Designing a minibinder against fibroblast growth factor

The target is fibroblast growth factor: MGWKLMSNPILSQLPVAAQPKEAAVQSGAGDYLLGIKRLRRLYCNVGIGFHLQVLPDGRIGGVHADTSDSLLELSPVERGVVSIFGVASRFFVAMSSKGKLYGSPFFTEECKFKEILLPNNYNAYECYRYPGMFIALSKNGKTKKGSRVSPTMKVTHFLPRL

The starting binder is: SREEREREIRELARELDRQVALRMRRLAYLKRMAGRFIREPGGLSPEQFEVFREFMRETAQQAKEIKEARDEILALLQ

This is the structural model for those sequences.
């Protein structure tokens, strides 16, 4: 009985914007291992440098500045798998079966991403529902289809930062 | 100067207009997402429908409040 309440995706959609800011400044592997939610910006070093953002109109994109829409909550869903939630827009990052990124008002299986530490200390984010597809930003700060990229490409490399 | 102040007021009003437009696009997107999920097997669950309703109601209220603030700012030009 308790495990169904803990795994209920509707309950996980509750607003998290009121979480303590002190928890937001904590970072590192220890937070991940303890299952703590992390407030991060995901930096991709392509073009002029872009942070992943989740816009209120459902678009996913890249922005150079530290905007409110680039502040993300990474929450553990299971070992090595996270959800990525736009705190301001209150949409989850999701990927469709065709590799298109979009903002979802609900937590669904398309909102799950494997968080993979790469040898260069960046992370790649692989769609859990459709393996082999990755979150990516282009040199112009626009998203790339997840089916057209691989984790060897810099466009899929994100550095979690405060 | 009066001219600088009026320019600043008009610039703020334009920013508020952009914020309203963003809420209007958000409302349109939420309706499209509801339409997509209705066509999926199983349709919208009651919990999903309530999330959609809450977001729509809240977004409309924000747009209204921003429009009121915009009108107050522009009244300073009279």
């Amino acid at each position: 009985m308790g495990w169904k309440l803990m795994s209920n995706p509707i309950l996980s959609q509750l607003p998290v914007a009121a979480q303590p800011k002190e928890a937001a400044v904590q970072s590192g592997a220890g937070d991940y291992l303890l299952g703590i939610k992390r407030l991060r910006r995901l930096y991709c070093n392509v073009g002029i440098g872009f942070h992943l953002q989740v816009l209120p109109d459902g678009r996913i994109g890249g922005v150079h500045a530290d905007t409110s829409d680039s502040l993300l909550e990474l929450s553990p869903v299971e070992r090595g798998v996270v959800s990525i939630f736009g705190v301001a827009s209150r949409f989850f990052v999701a990927m469709s079966s065709k590799g298109k990124l979009y903002g979802s008002p609900f937590f669904t299986e398309e909102c799950k991403f494997k968080e993979i530490l790469l040898p260069n200390n960046y992370n790649a984010y692989e769609c859990y529902r459709y393996p082999g597809m990755f979150i990516a930003l282009s040199k112009n700060g626009k998203t790339k289809k997840g089916s057209r990229v691989s984790p060897t490409m810099k466009v899929t490399h994100f550095l979690p930062r405060l | 100067s009066r001219e600088e102040r009026e320019r600043e007021i008009r610039e703020l009003a334009r920013e508020l207009d952009r914020q309203v437009a963003l809420r209007m696009r958000r409302l349109a997107y939420l309706k499209r997402m509801a339409g997509r999920f209705i066509r999926e097997p199983g349709g919208l669950s009651p919990e999903q429908f309530e999330v959609f309703r809450e977001f729509m109601r809240e977004t409309a209220q924000q747009a209204k409040e921003i429009k009121e603030a915009r009108d107050e700012i522009l009244a300073l030009l009279q």

Every structure and outcome here is computed, so all statements about binding are predictions, not measurements.

What happens if the binder takes R26S and E47L? R26, on its first helix, hydrogen-bonds to the backbone of target P56 and S89 and lies against F91, while E47, on the second helix, touches target I10. Predicted affinity decreases sharply. The binder repositions, S26 keeps only the bond to P56, and L47 meets target Q13. Serine probably lacks the reach to replace arginine.

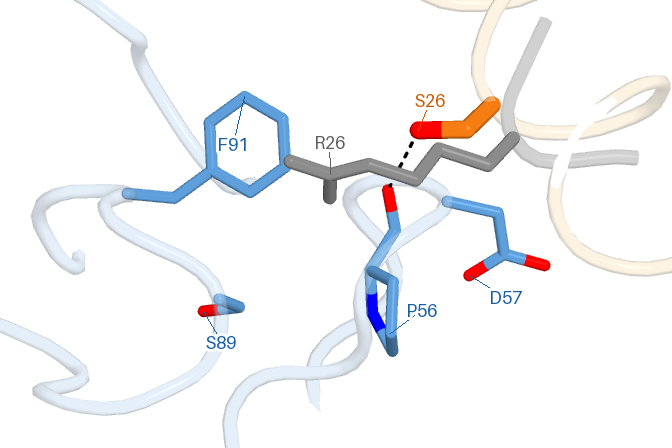
R26S near target P56, D57, S89 and F91, with the old side chain gray, the new one orange and target residues blue. Here and below, any dashes link polar atoms that lie close in one sampled model; the text counts only contacts that most of the models share.

How about L44T with E58M? L44, in the binder's loop, has no lasting hold on the target, and E58 forms a salt bridge with target R90. The calculation strongly disfavors this candidate. The binder moves, and neither new residue engages the target. Losing the charge pair is a likely cause.

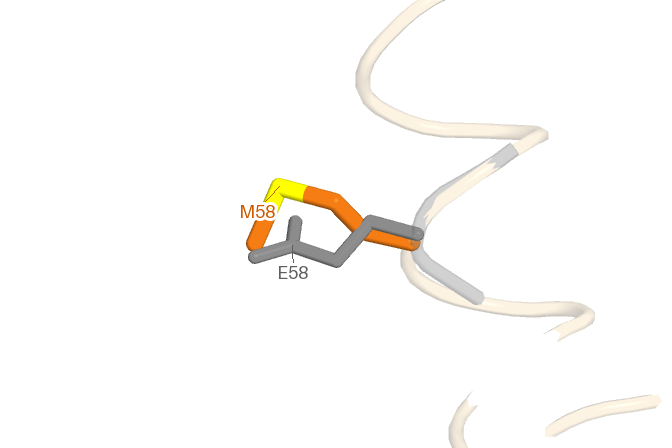
E58M, with the old binder overlaid on the new pose.

Is there room for L22W, V51F and E58W? L22 rests on target P56, V51 on target P105, and E58 pairs with target R90. The modelled interface deteriorates badly, leaving no reliable placement of the binder. Three bulky rings may crowd the surface, and the acidic partner for R90 is gone again.

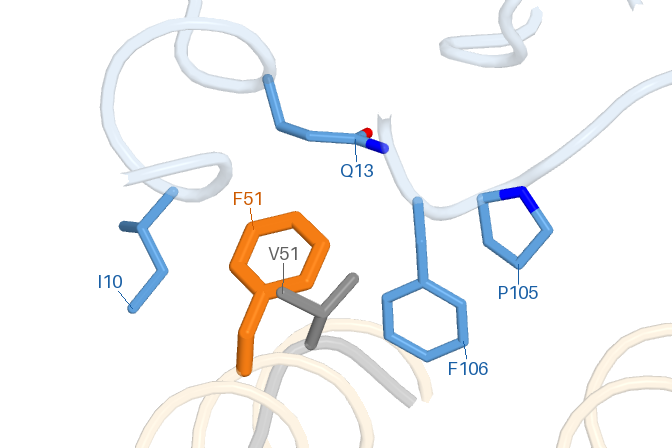
V51F near target I10, Q13, P105 and F106.

What do Y29H, Q48N and F55L do together? Y29 lies across target D57, G58 and F91 and hydrogen-bonds to the G103 backbone. Q48 touches target F106, and F55 covers target R90, F91 and P105. Predicted affinity increases greatly, and this becomes the running best. H29 and N48 keep their predecessors' contacts, while L55 only grazes its neighbors. Binder L22 gains target D57 and L30 gains P105, though V51 loses P105. Smaller side chains may let the helices settle more snugly, but no single substitution can claim the credit.

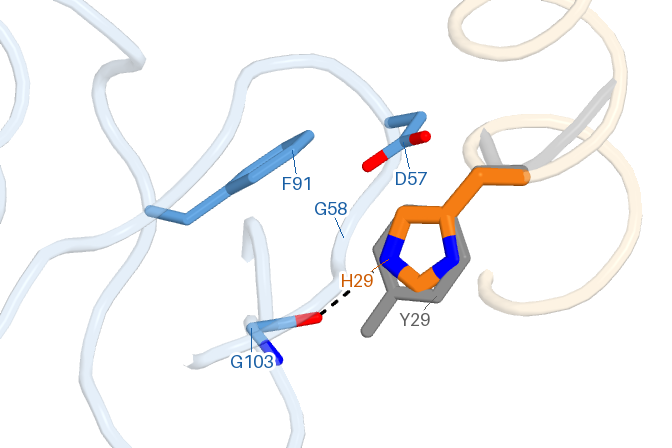
Y29H beside target D57, G58, F91 and G103, with the old binder overlaid on the new pose.

Building on those three substitutions, what about F37N and I66T? F37 sits against target F106 and T108, whereas I66 makes no regular contact with the target. This candidate is heavily disfavored by the calculation, which cannot place it with confidence. A small polar amide probably covers F106 poorly, and threonine may weaken the second helix.

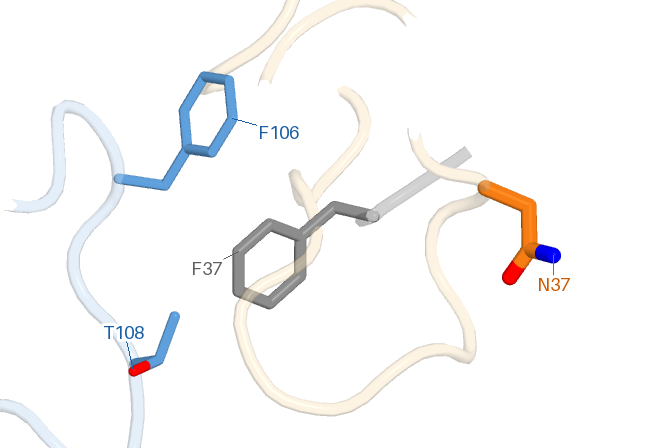
F37N near target F106 and T108, overlaid on the earlier pose.

Suppose the substitutions are F37K and A69L instead? The first replaces the same ring against target F106 and T108, and the second changes a residue outside the interface. Predicted affinity falls steeply, and no dependable complex emerges. Lysine is long enough, but its charge seems ill suited to this largely nonpolar patch.

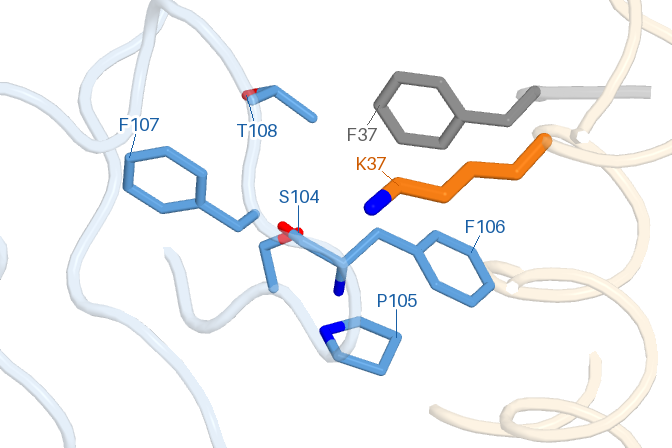
F37K near target P105, F106 and T108, overlaid on the earlier pose.

Where do L30F and F52R lead? In the running best, L30 nestles against target F91 and P105, and F52 against target F106. The modelled interface deteriorates severely, and the binder's position becomes uncertain. Phenylalanine may be too large at 30, while arginine swaps an aromatic contact for a charged group. Either could be responsible.

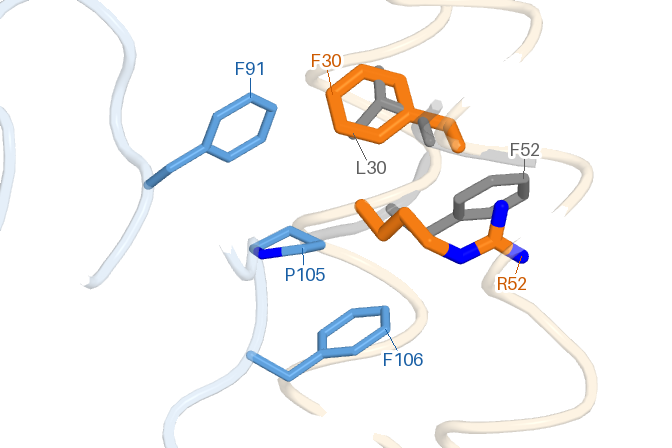
L30F and F52R near target F91, P105 and F106, overlaid on the earlier pose.

How does the binder respond to L44I and N48R? Both L44 and N48 currently touch target F106. Predicted affinity decreases. In a shifted arrangement, R48 keeps F106 and adds a hydrogen bond to the target's F107 backbone, and binder V51 also reaches F106, but I44 loses contact. The new bond apparently does not make up for the other changes.

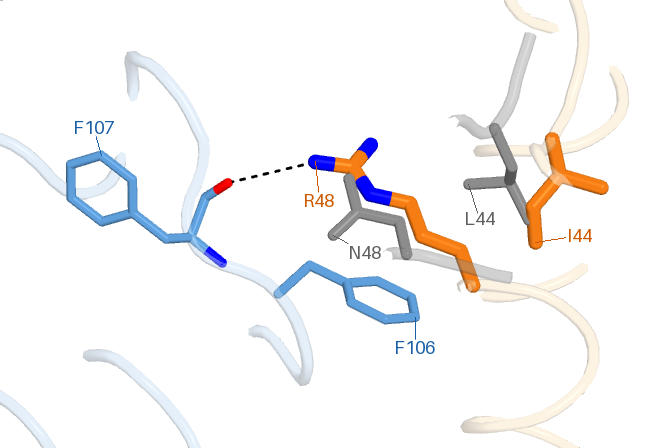
N48R and L44I near target F106 and F107.

And if L44I is paired with F52E? Again, both original residues lean on target F106. The calculation disfavors this by a wide margin and finds no convincing way to dock it. Since L44I did less harm in its previous pairing, suspicion falls on glutamate, which is costly to bury beside an aromatic ring.

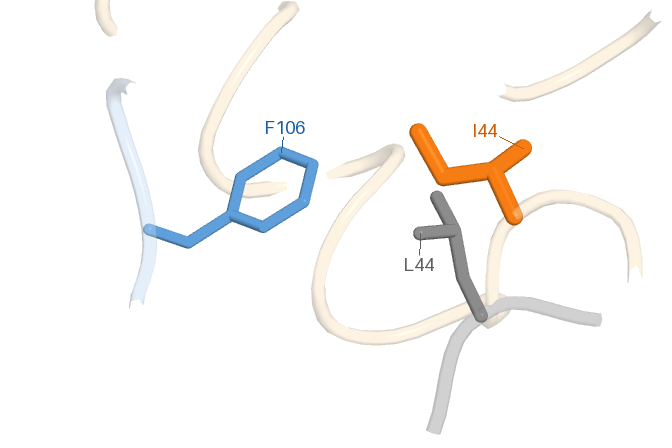
L44I beside target F106.

What should we expect from F37M and P41Y? F37 contacts target F106 and T108, and P41, at the end of the first helix, has no consistent target partner. The modelled interface improves, and both substitutions enter the running best. M37 retains both contacts and Y41 brushes T108, while binder M33 gains target F106 and V51 regains P105. Unlike asparagine or lysine, methionine keeps position 37 nonpolar, and its flexibility may help its neighbors fit. The tyrosine could contribute too.

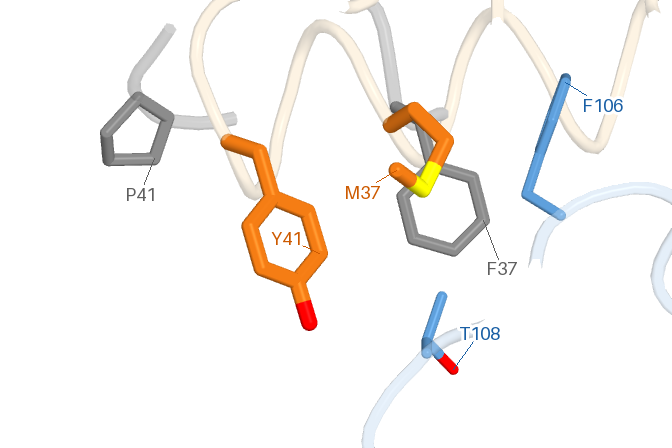
F37M and P41Y beside target F106 and T108.

From this design, what follows from L30N, R36F and L44K? L30 contacts target F91 and P105, R36 skims target Y102, and L44 meets target F106. Predicted affinity drops a long way, with no trustworthy bound arrangement. Two leucines facing nonpolar rings have become polar or charged, which plausibly outweighs anything F36 offers.

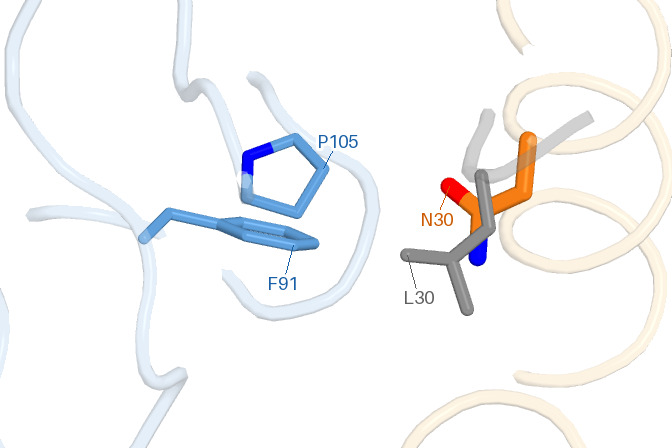
L30N near target F91 and P105, overlaid on the earlier pose.

Next, consider R26K, L44N and E58V: what would they change? R26 bonds to the backbone of target P56 and S89, L44 touches target F106, and E58 pairs with target R90. The candidate is strongly disfavored by the calculation, and its placement is unresolved. Three separate parts of the interface are disturbed at once, so the blame cannot be divided.

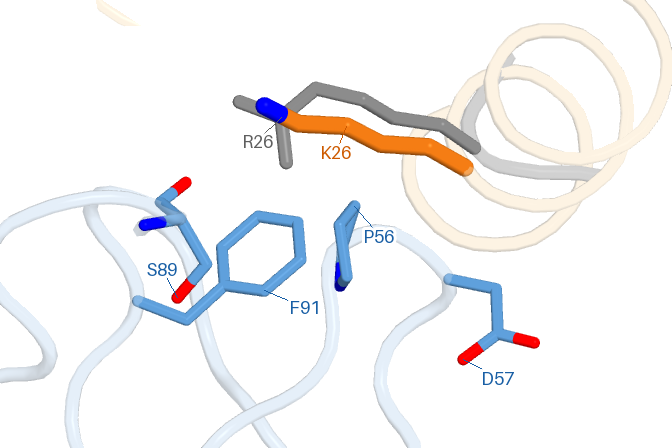
R26K near target P56, D57, S89 and F91, overlaid on the earlier pose.

How do L30D, N48Y and L55K fare? L30 lies against target F91 and P105, N48 against target F106, and L55 along target R90. The modelled interface deteriorates drastically, and the binder finds no well-defined seat. Aspartate probably pays a penalty for burial among nonpolar groups, and lysine may be repelled by R90.

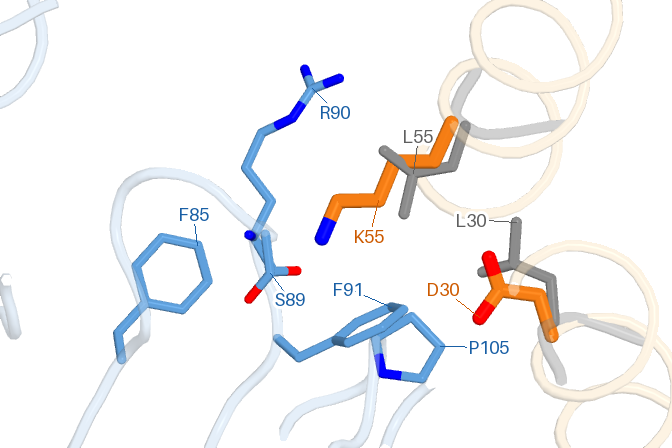
L30D and L55K near target S89, R90, F91 and P105, overlaid on the earlier pose.

What of F52L and L55R, which replace residues touching target F106 and R90, respectively? There is a large decrease in predicted affinity. L52 still contacts F106, and R55 hydrogen-bonds to the backbone of target S89 and R90, but it brings its positive charge close to R90. The binder slides, R26 loses its bond to target S89, and E40 approaches target E110. Repulsion and displacement probably cost more than the new bonds return.

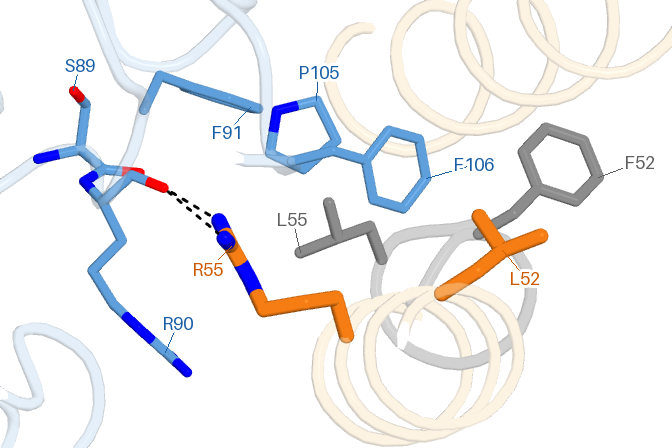
L55R and F52L near target S89, R90, F91, P105 and F106.

What results from L22K, M33K and Y41F? L22 contacts target P56 and D57, M33 spans target Y102, P105 and F106, and Y41 lightly meets target T108. The calculation weighs heavily against this candidate and gives no credible binding position. Although K22 might pair with D57, K33 would put a charge amid three rings, making it the likeliest culprit.

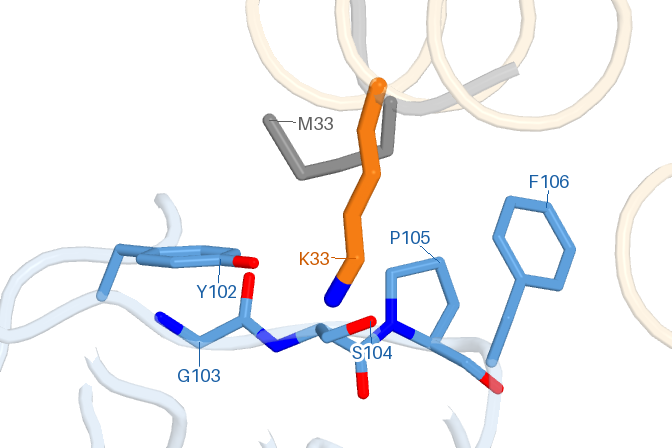
M33K near target Y102, P105 and F106, overlaid on the earlier pose.

What about R26K and E58N, with the loop left alone? R26 supplies hydrogen bonds to target P56 and S89, and E58 the salt bridge to target R90. Predicted affinity decreases greatly. The binder sits differently, K26 touches only target F91, and N58 disengages. Lysine keeps the charge but apparently cannot mimic arginine's broad hydrogen-bonding head, and asparagine has no charge to offer R90.

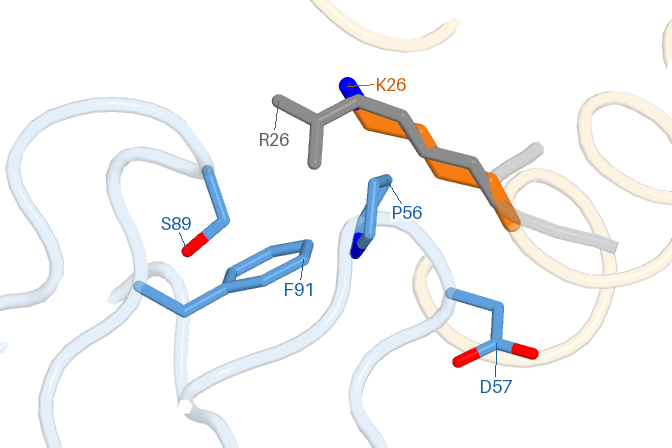
R26K near target P56, D57, S89 and F91.

What comes of R36P and Y41Q, where the old residues only brush target Y102 and T108, respectively? The modelled interface deteriorates. Neither replacement holds the target, and as the binder moves, M33 loses target F106, M37 loses T108 and V51 loses P105. Proline may distort the helix that presents both methionines, though losing the tyrosine could also matter.

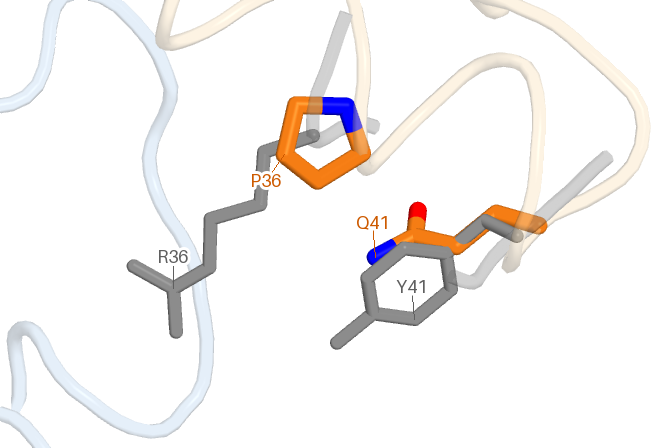
R36P and Y41Q, with the old binder overlaid on the new pose.

The best design overall carries Y29H, F37M, P41Y, Q48N and F55L. It has a confidently modelled interface and much higher predicted affinity than the start.

Its sequence is: SREEREREIRELARELDRQVALRMRRLAHLKRMAGRMIREYGGLSPENFEVFRELMRETAQQAKEIKEARDEILALLQ

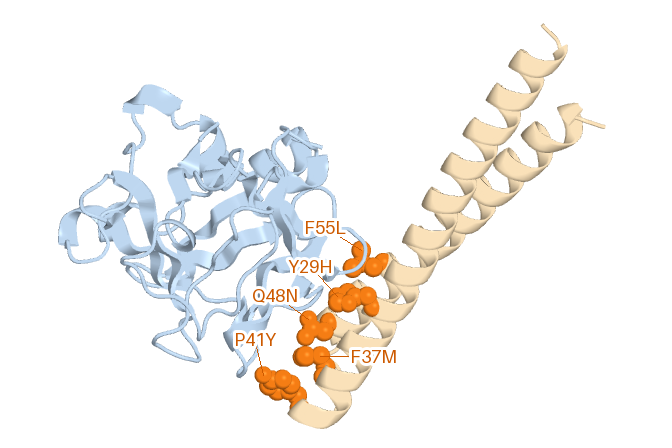
The final complex, with the target pale blue, the binder pale orange and side chains that differ from the start as orange spheres.

So what does this target want? Because substitutions always came in groups, the lessons for single positions are inferences. The predictions favor nonpolar cover over target F91, Y102, P105 and F106, supplied by binder L30, M33, M37, L44, V51 and F52, with the small amide of N48 alongside. More bulk is not reliably helpful: methionine serves at 37 and leucine at 55, where phenylalanines once stood.

Around this patch, the predictions favor specific polar partners. Binder R26 bonds to the backbone of target P56 and S89, and H29 to that of G103. Binder R25 pairs with target D57, which L22 also touches, while E54 and E58 pair with target R90. They disfavor replacing R26 or E58, placing polar or charged side chains at 30, 33, 37 or 52, adding positive charge at 55, and putting proline within the first helix.